# Designing an antibody Fv against an HTH cro/C1-type domain

The starting design was a 241-residue antibody Fv, modelled against an HTH cro/C1-type domain-containing protein from Bacillota. The target sequence may represent just one domain of that protein.

Target: MSYDRSRKMTLLCAAKVRSRICVCGKEQLEVAEWCLVSPRQVRNWIRKDTNISVSNLFNLADFLNCHPEDLVISHPMPKERE

Starting design: VH: QVQLVQSGAEVKKPGSSVKVSCKASGGTFSRAFISWVRQAPGQGLEWMGWIYPGLDKTNYAQKFQGRVIITADESSNTAYMELNSLKSEDTAVYYCAKEGYFPSSSGSRGEYSALDIWGQGTMVTVSS VL: DIVLTQTPLSLPVSLGDQASISCRSSQSLLDSNGNTYLHWYLQKPGQSPKLLIYKVSNRASGVPDRFSGSGSGTDFTLKISRVEAEDLGVYFCSQDVLDPGYTFGAGTKLELK

The predicted pose of the binder on its target:
Amino acid sequence: MSYDRSRKMTLLCAAKVRSRICVCGKEQLEVAEWCLVSPRQVRNWIRKDTNISVSNLFNLADFLNCHPEDLVISHPMPKERE
Amino acid sequence: QVQLVQSGAEVKKPGSSVKVSCKASGGTFSRAFISWVRQAPGQGLEWMGWIYPGLDKTNYAQKFQGRVIITADESSNTAYMELNSLKSEDTAVYYCAKEGYFPSSSGSRGEYSALDIWGQGTMVTVSS
Amino acid sequence: DIVLTQTPLSLPVSLGDQASISCRSSQSLLDSNGNTYLHWYLQKPGQSPKLLIYKVSNRASGVPDRFSGSGSGTDFTLKISRVEAEDLGVYFCSQDVLDPGYTFGAGTKLELK
Repeated sequence: MSYDRSRKMTLLCAAKVRSRICVCGKEQLEVAEWCLVSPRQVRNWIRKDTNISVSNLFNLADFLNCHPEDLVISHPMPKERE
Repeated sequence: QVQLVQSGAEVKKPGSSVKVSCKASGGTFSRAFISWVRQAPGQGLEWMGWIYPGLDKTNYAQKFQGRVIITADESSNTAYMELNSLKSEDTAVYYCAKEGYFPSSSGSRGEYSALDIWGQGTMVTVSS
Repeated sequence: DIVLTQTPLSLPVSLGDQASISCRSSQSLLDSNGNTYLHWYLQKPGQSPKLLIYKVSNRASGVPDRFSGSGSGTDFTLKISRVEAEDLGVYFCSQDVLDPGYTFGAGTKLELK
């Protein structure tokens, strides 16, 4: 079976997290307390697309009443020719 | 209204350590960022680090990484800043300061930013 | 680190003058979340700093409306429409847009001529 060697970089999408927080009517402080992170970490999550731990992603999605995949964005990476 | 009261002035010898306290009254410490900022005589302000006491999370300015330890005791509403291996250039007034919780532009929801409430300062003099 | 450059470093005034203090940042203080994390403090002689303005233009509680802040991106201004004796002291701009936390400008001393 031929295997596609394309890779993706999947990050927490800052814009999607900002939108869900707003739609759910949550405070950044409440997100922080639920996820056991500082409010500064929440501010960083909504600032730009970044890595997130699996645990934090699932807790964040649970708090925001959505699926983990609703909070991420995938970027294709250059395909290696070898 | 929250007030921050710091421990008294200290005179220290080079190579020693100092631990300054900052007690909050009139409010809770557990949902607040407490920063430490110093000011050498006749100089500007220099941020050293913060603690978020509810999670015992800290962040330090790179200049002070490895020399400063910021801690908090939620039961006493007190934050501490310990500076090790003191040198004469560490002579300064040391302030604690609490971040304010202000509206965010992403709605009417709030966020922590800006140093809203400041302690009275603690003079630390390092001399031989 | 984000460097904040204040001008002037000393600003002699007469009471009743308008005063204007500039703060320039080495990089944008606008976050993608739409907030601009530029703040102003006043330190009166012998006192702790006090917050005057947060996030460019918002006056802190108890700050008179003769203080106004403006600017965007990398260029910011604090204005005092009519300087009073209680306004004398050192003004600092500050930012906390990126980790680890805060940086401060060197300060602008507002003093009588």

Residues are numbered sequentially along each chain. H: and L: mark the binder's heavy and light chains, and target residues carry no prefix. All structures here were computed, and every change in binding is a prediction rather than a measurement.

The heavy chain covered the target's L36–R40 stretch with H:F33, H:W50, H:Y52, H:L55 and H:Y112, while H:R31 paired with E33 and CDR-H3 reached the loop around E27. The light chain faced R18 and the helix running through R43, N44, I46 and R47. Between these regions, H:E99 and L:D96 both formed salt bridges with R40.

Each mutant was made from, and compared with, the best design so far, called the parent.

## Mutant 1

H:R31K + H:E99L + L:V97D was predicted to weaken binding severely, and no reliable pose emerged. In the parent, H:R31 in CDR-H1 lay against L29 and paired with E33, H:E99 in CDR-H3 paired with R40, and L:V97 only grazed the target. Leucine cannot form a salt bridge, and lysine offers fewer hydrogen bonds than arginine, so two charge pairs were probably disturbed at once.

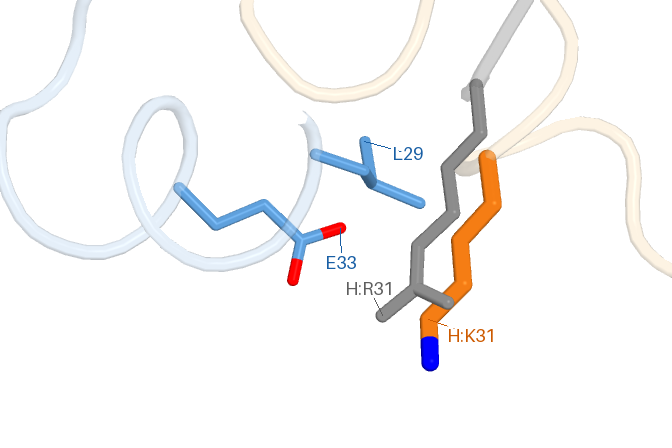
H:R31K beside target L29 and E33, with the old side chain gray, the new one orange and target residues blue. Throughout, dashed lines are the polar contacts of just the one model drawn; the text counts only contacts that most of the models share.

## Mutant 2

H:Y101I + L:Y37W underperformed in silico. H:Y101 in CDR-H3 had hydrogen-bonded to E27 and rested on L29, whereas the shorter, nonpolar isoleucine made no lasting contact. Tryptophan at L:37 still lay against R43, but L:D96 lost a backbone hydrogen bond to R40. Other CDR-H3 residues picked up E27 and L29, apparently without making up the difference.

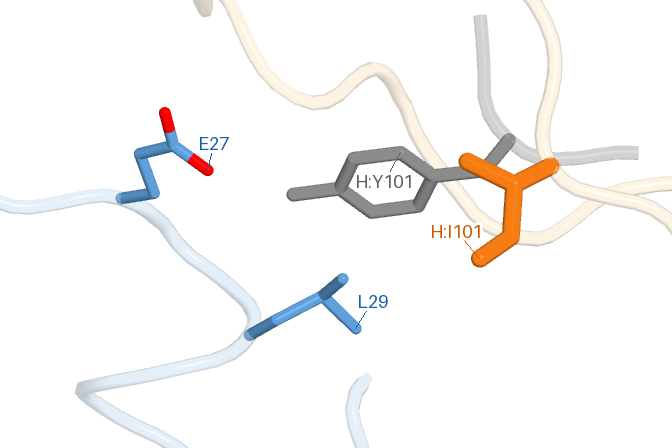
H:Y101I with target E27 and L29.

## Mutant 3

With H:Y52W + L:D31G + L:S32G, the modelled interface deteriorated. The larger CDR-H2 ring reached L29, A32 and E33, but the pose shifted, and H:F33 and H:W50 both came off R40. In CDR-L1, the glycines gave up packing against R47 and a hydrogen bond to its backbone. New contacts at one residue can come with losses across the site.

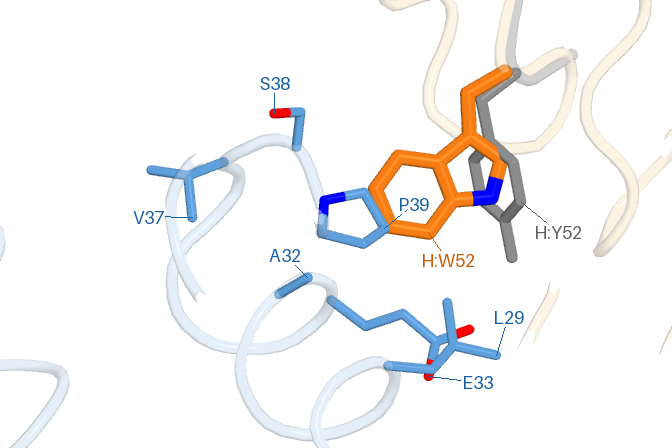
H:Y52W with target L29, A32, E33 and V37–P39, the old binder superimposed on the new pose.

## Mutant 4

L:D31Y + L:D96L + L:D99N gave a predicted loss, with no dependable placement on the target. In the parent, L:D31 touched R47, L:D99 hydrogen-bonded to N44, and L:D96 in CDR-L3 formed salt bridges with both R40 and R43. Removing three negative charges opposite an arginine-rich helix plausibly cost the binder its electrostatic match.

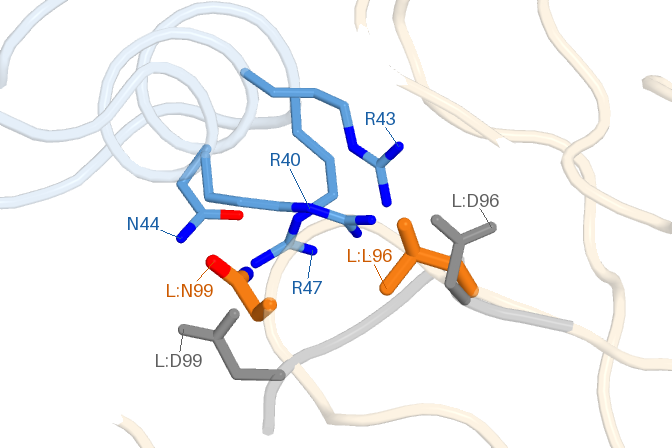
L:D96L and L:D99N overlaid on the parent's pose, with target R40, R43, N44 and R47.

## Mutant 5

H:R109K + H:S113Y left predicted binding essentially unchanged, so the parent stayed. In CDR-H3, lysine kept arginine's contact with E27 but not G25, and tyrosine only brushed R40 and R43. H:E111 gained a salt bridge with R43, while two contacts with P39 and the hydrogen bond to N44 disappeared. Gains and losses seem to have cancelled.

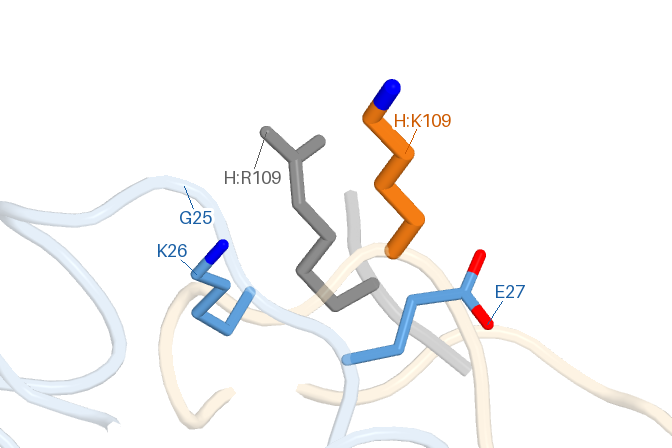
H:R109K with target G25, K26 and E27.

## Mutant 6

H:Y52D + L:Y37M + L:D96T was predicted to diminish binding sharply, and the complex had no trustworthy pose. H:Y52 had covered S38 and P39, and L:Y37 had supported R43. Aspartate is a poor partner for a proline ring, methionine lacks an aromatic face, and threonine cannot replace the salt bridges of L:D96. Any of these could have contributed.

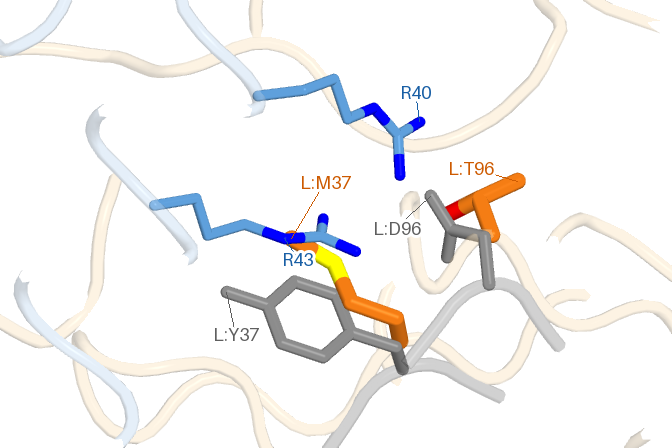
L:D96T and L:Y37M overlaid on the parent's pose, with target R40 and R43.

## Mutant 7

H:Y112R + L:D31H + L:S32D brought a large predicted loss and no settled binding mode. Arginine replaced a CDR-H3 ring that had rested on P39, placing positive charge near an already basic helix. The CDR-L1 mutations altered two residues that had touched R47. Moving the acid one position along evidently did not rescue the combination.

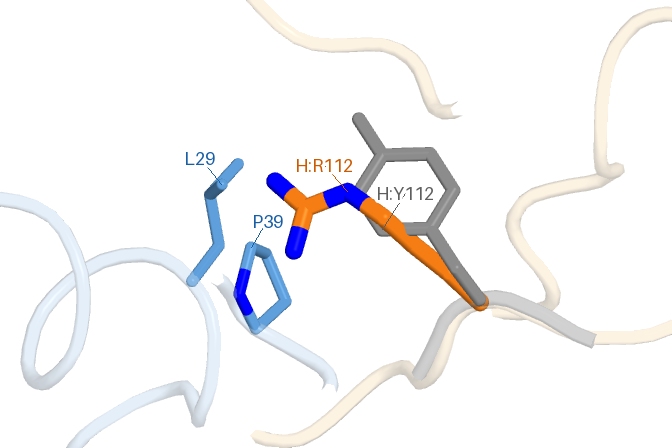
H:Y112R overlaid on the parent's pose, with target L29 and P39.

## Mutant 8

H:F33L + H:Y52V + H:L55D underperformed badly in silico and could not be placed with confidence. These CDR-H1 and CDR-H2 residues had together covered L36 through R40. Shrinking two rings and putting a charge beside L36 and V37 likely dismantled a largely nonpolar contact surface.

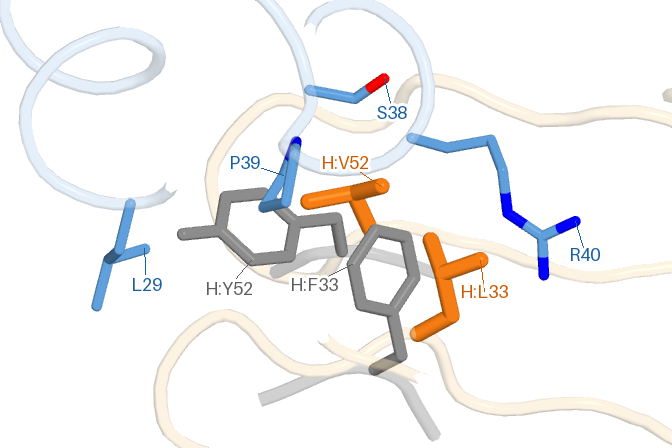
H:F33L and H:Y52V with target L29, S38, P39 and R40.

## Mutant 9

The modelled interface deteriorated greatly with H:R31I + H:E111S + L:D31W, leaving no credible pose. Isoleucine could not reproduce the salt bridge from H:R31 to E33, and tryptophan may have crowded the space beside R47. H:E111 had only skimmed Q28 and R43, but its charge may still have mattered.

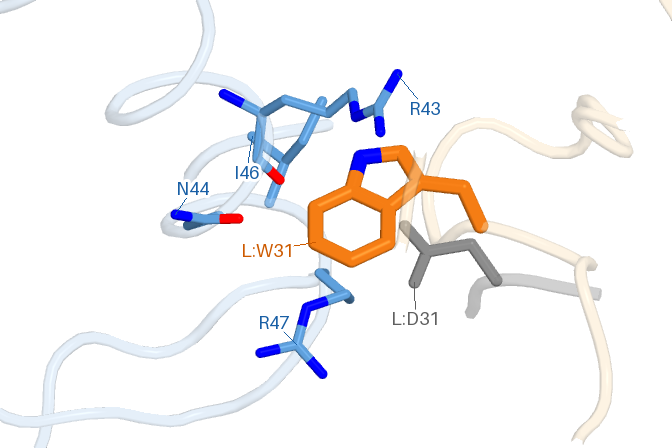
L:D31W overlaid on the parent's pose, with target R43, N44, I46 and R47.

## Mutant 10

H:R31Y + L:N33L + L:Y37R was predicted to weaken binding greatly, and the pose became uncertain. Tyrosine removed the positive partner of E33, leucine replaced a polar group beside R18 and I46, and the new arginine risked repelling R43. As in mutants 1 and 9, replacing H:R31 accompanied a large loss, though it was never changed alone.

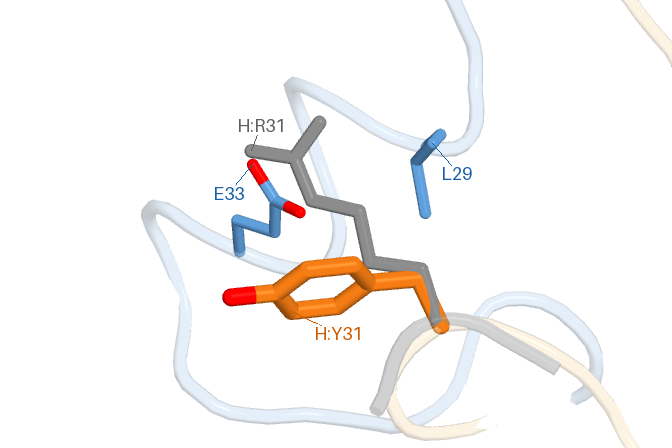
H:R31Y overlaid on the parent's pose, with target L29 and E33.

## Mutant 11

L:L30I + L:D31S + L:N33Y was predicted to strengthen binding and became the parent. All three mutations lay in CDR-L1. Tyrosine kept the contacts with R18 and I46, perhaps offering them a broader surface than asparagine had. Serine scarcely reached R47, and L:30 made no stable contact before or after. Elsewhere, H:E111 settled against R43. These modest contact changes did not single out a cause.

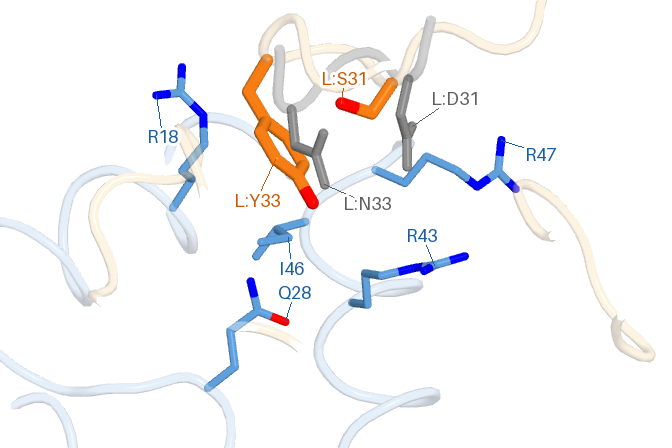
L:N33Y and L:D31S with target R18, Q28, R43, I46 and R47.

## Mutant 12

H:Y101R + H:R109P + L:L98F produced a large predicted loss. In the new parent, H:R109 formed a salt bridge with E27. H:R101 took over that pairing but lost tyrosine's contact with L29, while proline lay against I21 and C22. H:S106 and H:S108 lost their hydrogen bonds to Q28, suggesting that proline's rigid backbone had reshaped CDR-H3. Phenylalanine at L:98 touched R47 as leucine had.

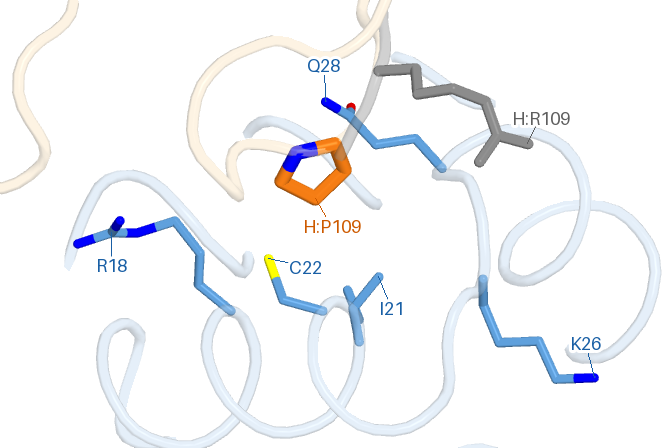
H:R109P with target R18, I21, C22, K26 and Q28, the old binder superimposed on the new pose.

## Mutant 13

H:S106D + L:S32A + L:Y33F was predicted to diminish binding. Aspartate lost the CDR-H3 hydrogen bond to Q28, and the salt bridge from H:R109 to E27 also vanished. Alanine touched I46 but lacked the hydroxyl to bond with the backbone of I46 and R47. Phenylalanine preserved the packing on R18 and I46, so the lost polar contacts were the likelier explanation.

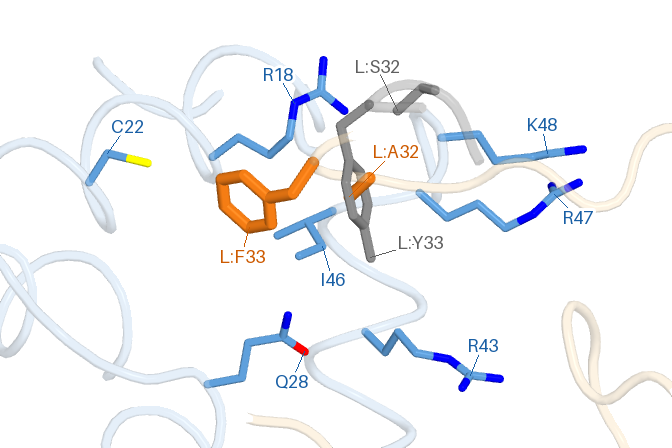
L:Y33F and L:S32A with target R18, C22, Q28, R43 and I46–K48.

## Mutant 14

H:E111D + L:Y33N + L:D96E underperformed by a wide margin in silico, with no reliable pose. Both acids kept their charge but changed length: H:E111 had reached Q28 and R43, and L:D96 had bridged R40 and R43. L:33 reverted to its starting asparagine. Geometry may therefore matter as much as charge around these arginines.

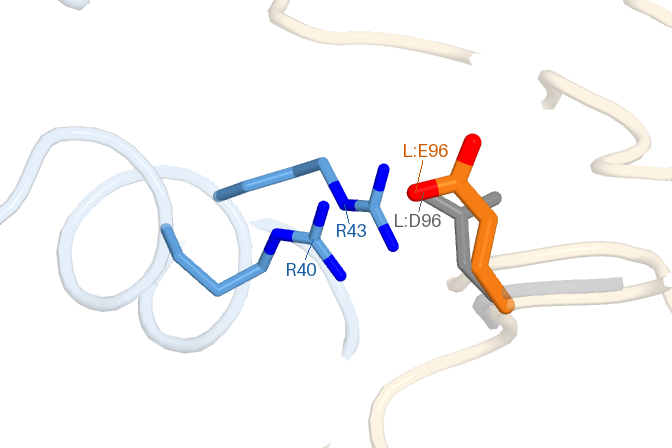
L:D96E overlaid on the parent's pose, with target R40 and R43.

## Mutant 15

With H:S108A + H:G110T + L:Y33H, the modelled interface improved, and all three mutations were carried forward. Glycine at H:110 had hardly touched the target, whereas threonine hydrogen-bonded to E27 through both backbone and side chain. Alanine rested on Q28 and bonded to it through the backbone. Histidine retained R18 and I46 and added R47. These gains apparently outweighed hydrogen bonds lost at H:Y101, H:S106 and L:S32.

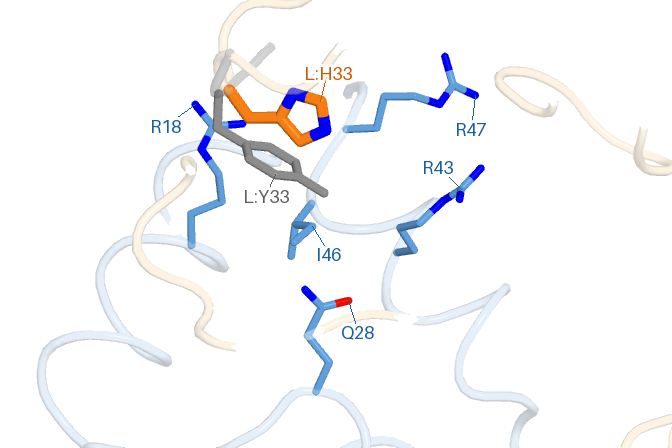
L:Y33H with target R18, Q28, R43, I46 and R47.

## Mutant 16

H:Y52D + H:T110S was predicted to weaken binding drastically, and no convincing pose remained. Serine retained a hydroxyl that could in principle bond to E27, while aspartate removed the ring covering P39. Since H:Y52D also appeared in mutant 6, it was the stronger suspect, though losing threonine's methyl group could have contributed.

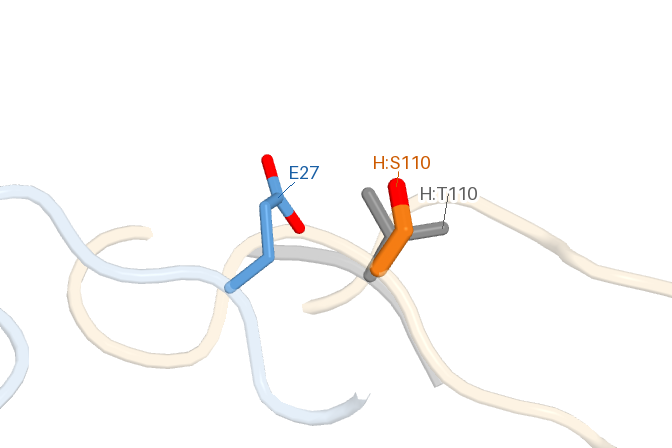
H:T110S with target E27.

## Mutant 17

H:Y52F + H:Y112H outperformed the parent in silico and replaced it. Phenylalanine kept P39 and added L29, suggesting that this nonpolar patch suited a ring without a hydroxyl. Histidine preserved tyrosine's packing on P39 and its backbone hydrogen bond to R43. Nearby, H:L55 moved from L36 and V37 to A32, and H:K57 bonded to the backbone of L36. The two mutations' contributions could not be separated.

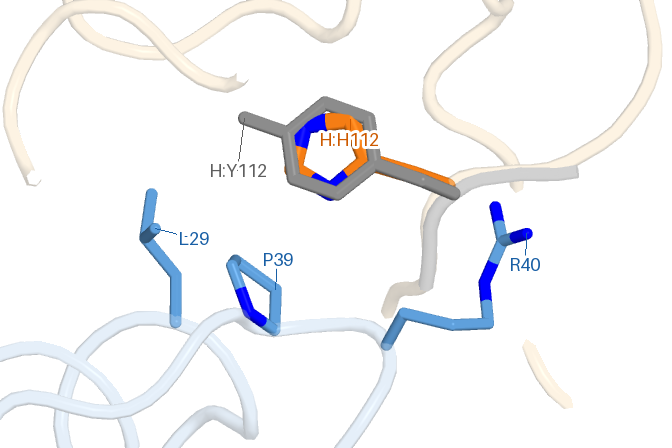
H:Y112H with target L29, P39 and R40.

## Mutant 18

H:S104I + H:E111A + L:S32R gave a steep predicted loss, with no well-defined pose. L:S32 had hydrogen-bonded to R18 and the backbone of R47, so arginine put bulk and positive charge between two like-charged residues. The two CDR-H3 positions had made only glancing contacts, although alanine also removed an acid near R43.

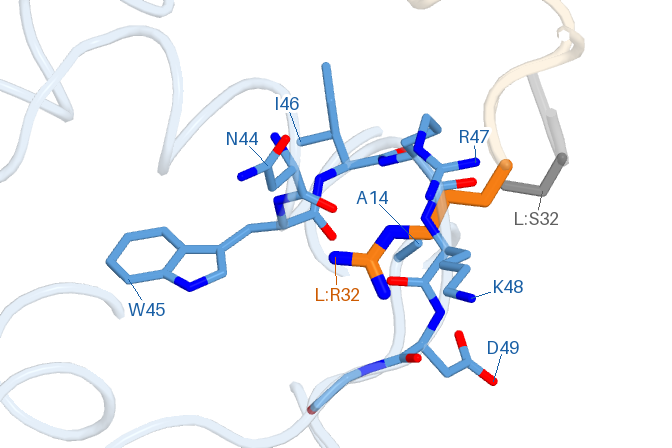
L:S32R overlaid on the parent's pose, with target A14 and N44–T50.

## The final design

Mutant 17 was the best overall, with a confidently modelled interface and a large predicted gain over the start. It carried H:Y52F + H:S108A + H:G110T + H:Y112H + L:L30I + L:D31S + L:N33H.

Final design: VH: QVQLVQSGAEVKKPGSSVKVSCKASGGTFSRAFISWVRQAPGQGLEWMGWIFPGLDKTNYAQKFQGRVIITADESSNTAYMELNSLKSEDTAVYYCAKEGYFPSSSGARTEHSALDIWGQGTMVTVSS VL: DIVLTQTPLSLPVSLGDQASISCRSSQSLISSHGNTYLHWYLQKPGQSPKLLIYKVSNRASGVPDRFSGSGSGTDFTLKISRVEAEDLGVYFCSQDVLDPGYTFGAGTKLELK

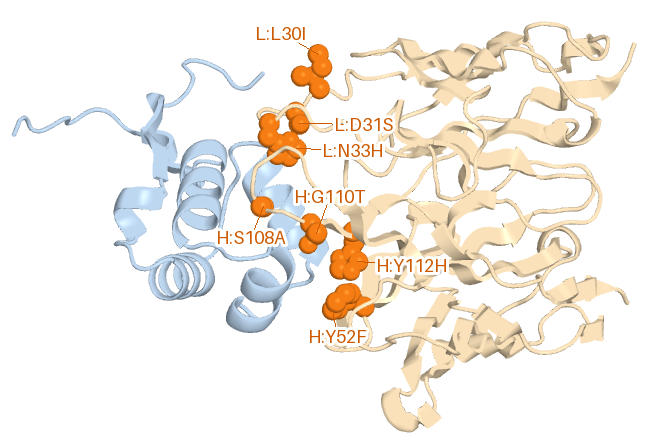
The final complex, with the target pale blue, the binder pale orange and side chains that differ from the start as orange spheres.

## What this target wants from a binder

Every mutant combined several mutations, so these preferences are inferences. The predictions favored acids opposite R40 and R43, supplied by H:E99 and L:D96, and arginines at H:31 and H:109 opposite E33 and E27. Lysine at H:109 was tolerated in one mutant. H:E111 also seemed worth keeping despite its light contacts.

Around L29 and P39–R40, the models preferred rings: H:F33, H:W50, H:F52 and H:H112, with L:Y37 supporting R43. At the edges they favored threonine at H:110 for E27, aspartate at L:99 for N44, small serines at L:31 and L:32, and histidine or tyrosine at L:33 against R18 and I46.

The predictions argued against charges on the nonpolar patch, new arginines facing the basic helix, bulky residues at L:31, proline at H:109, and replacing L:D96, even with glutamate.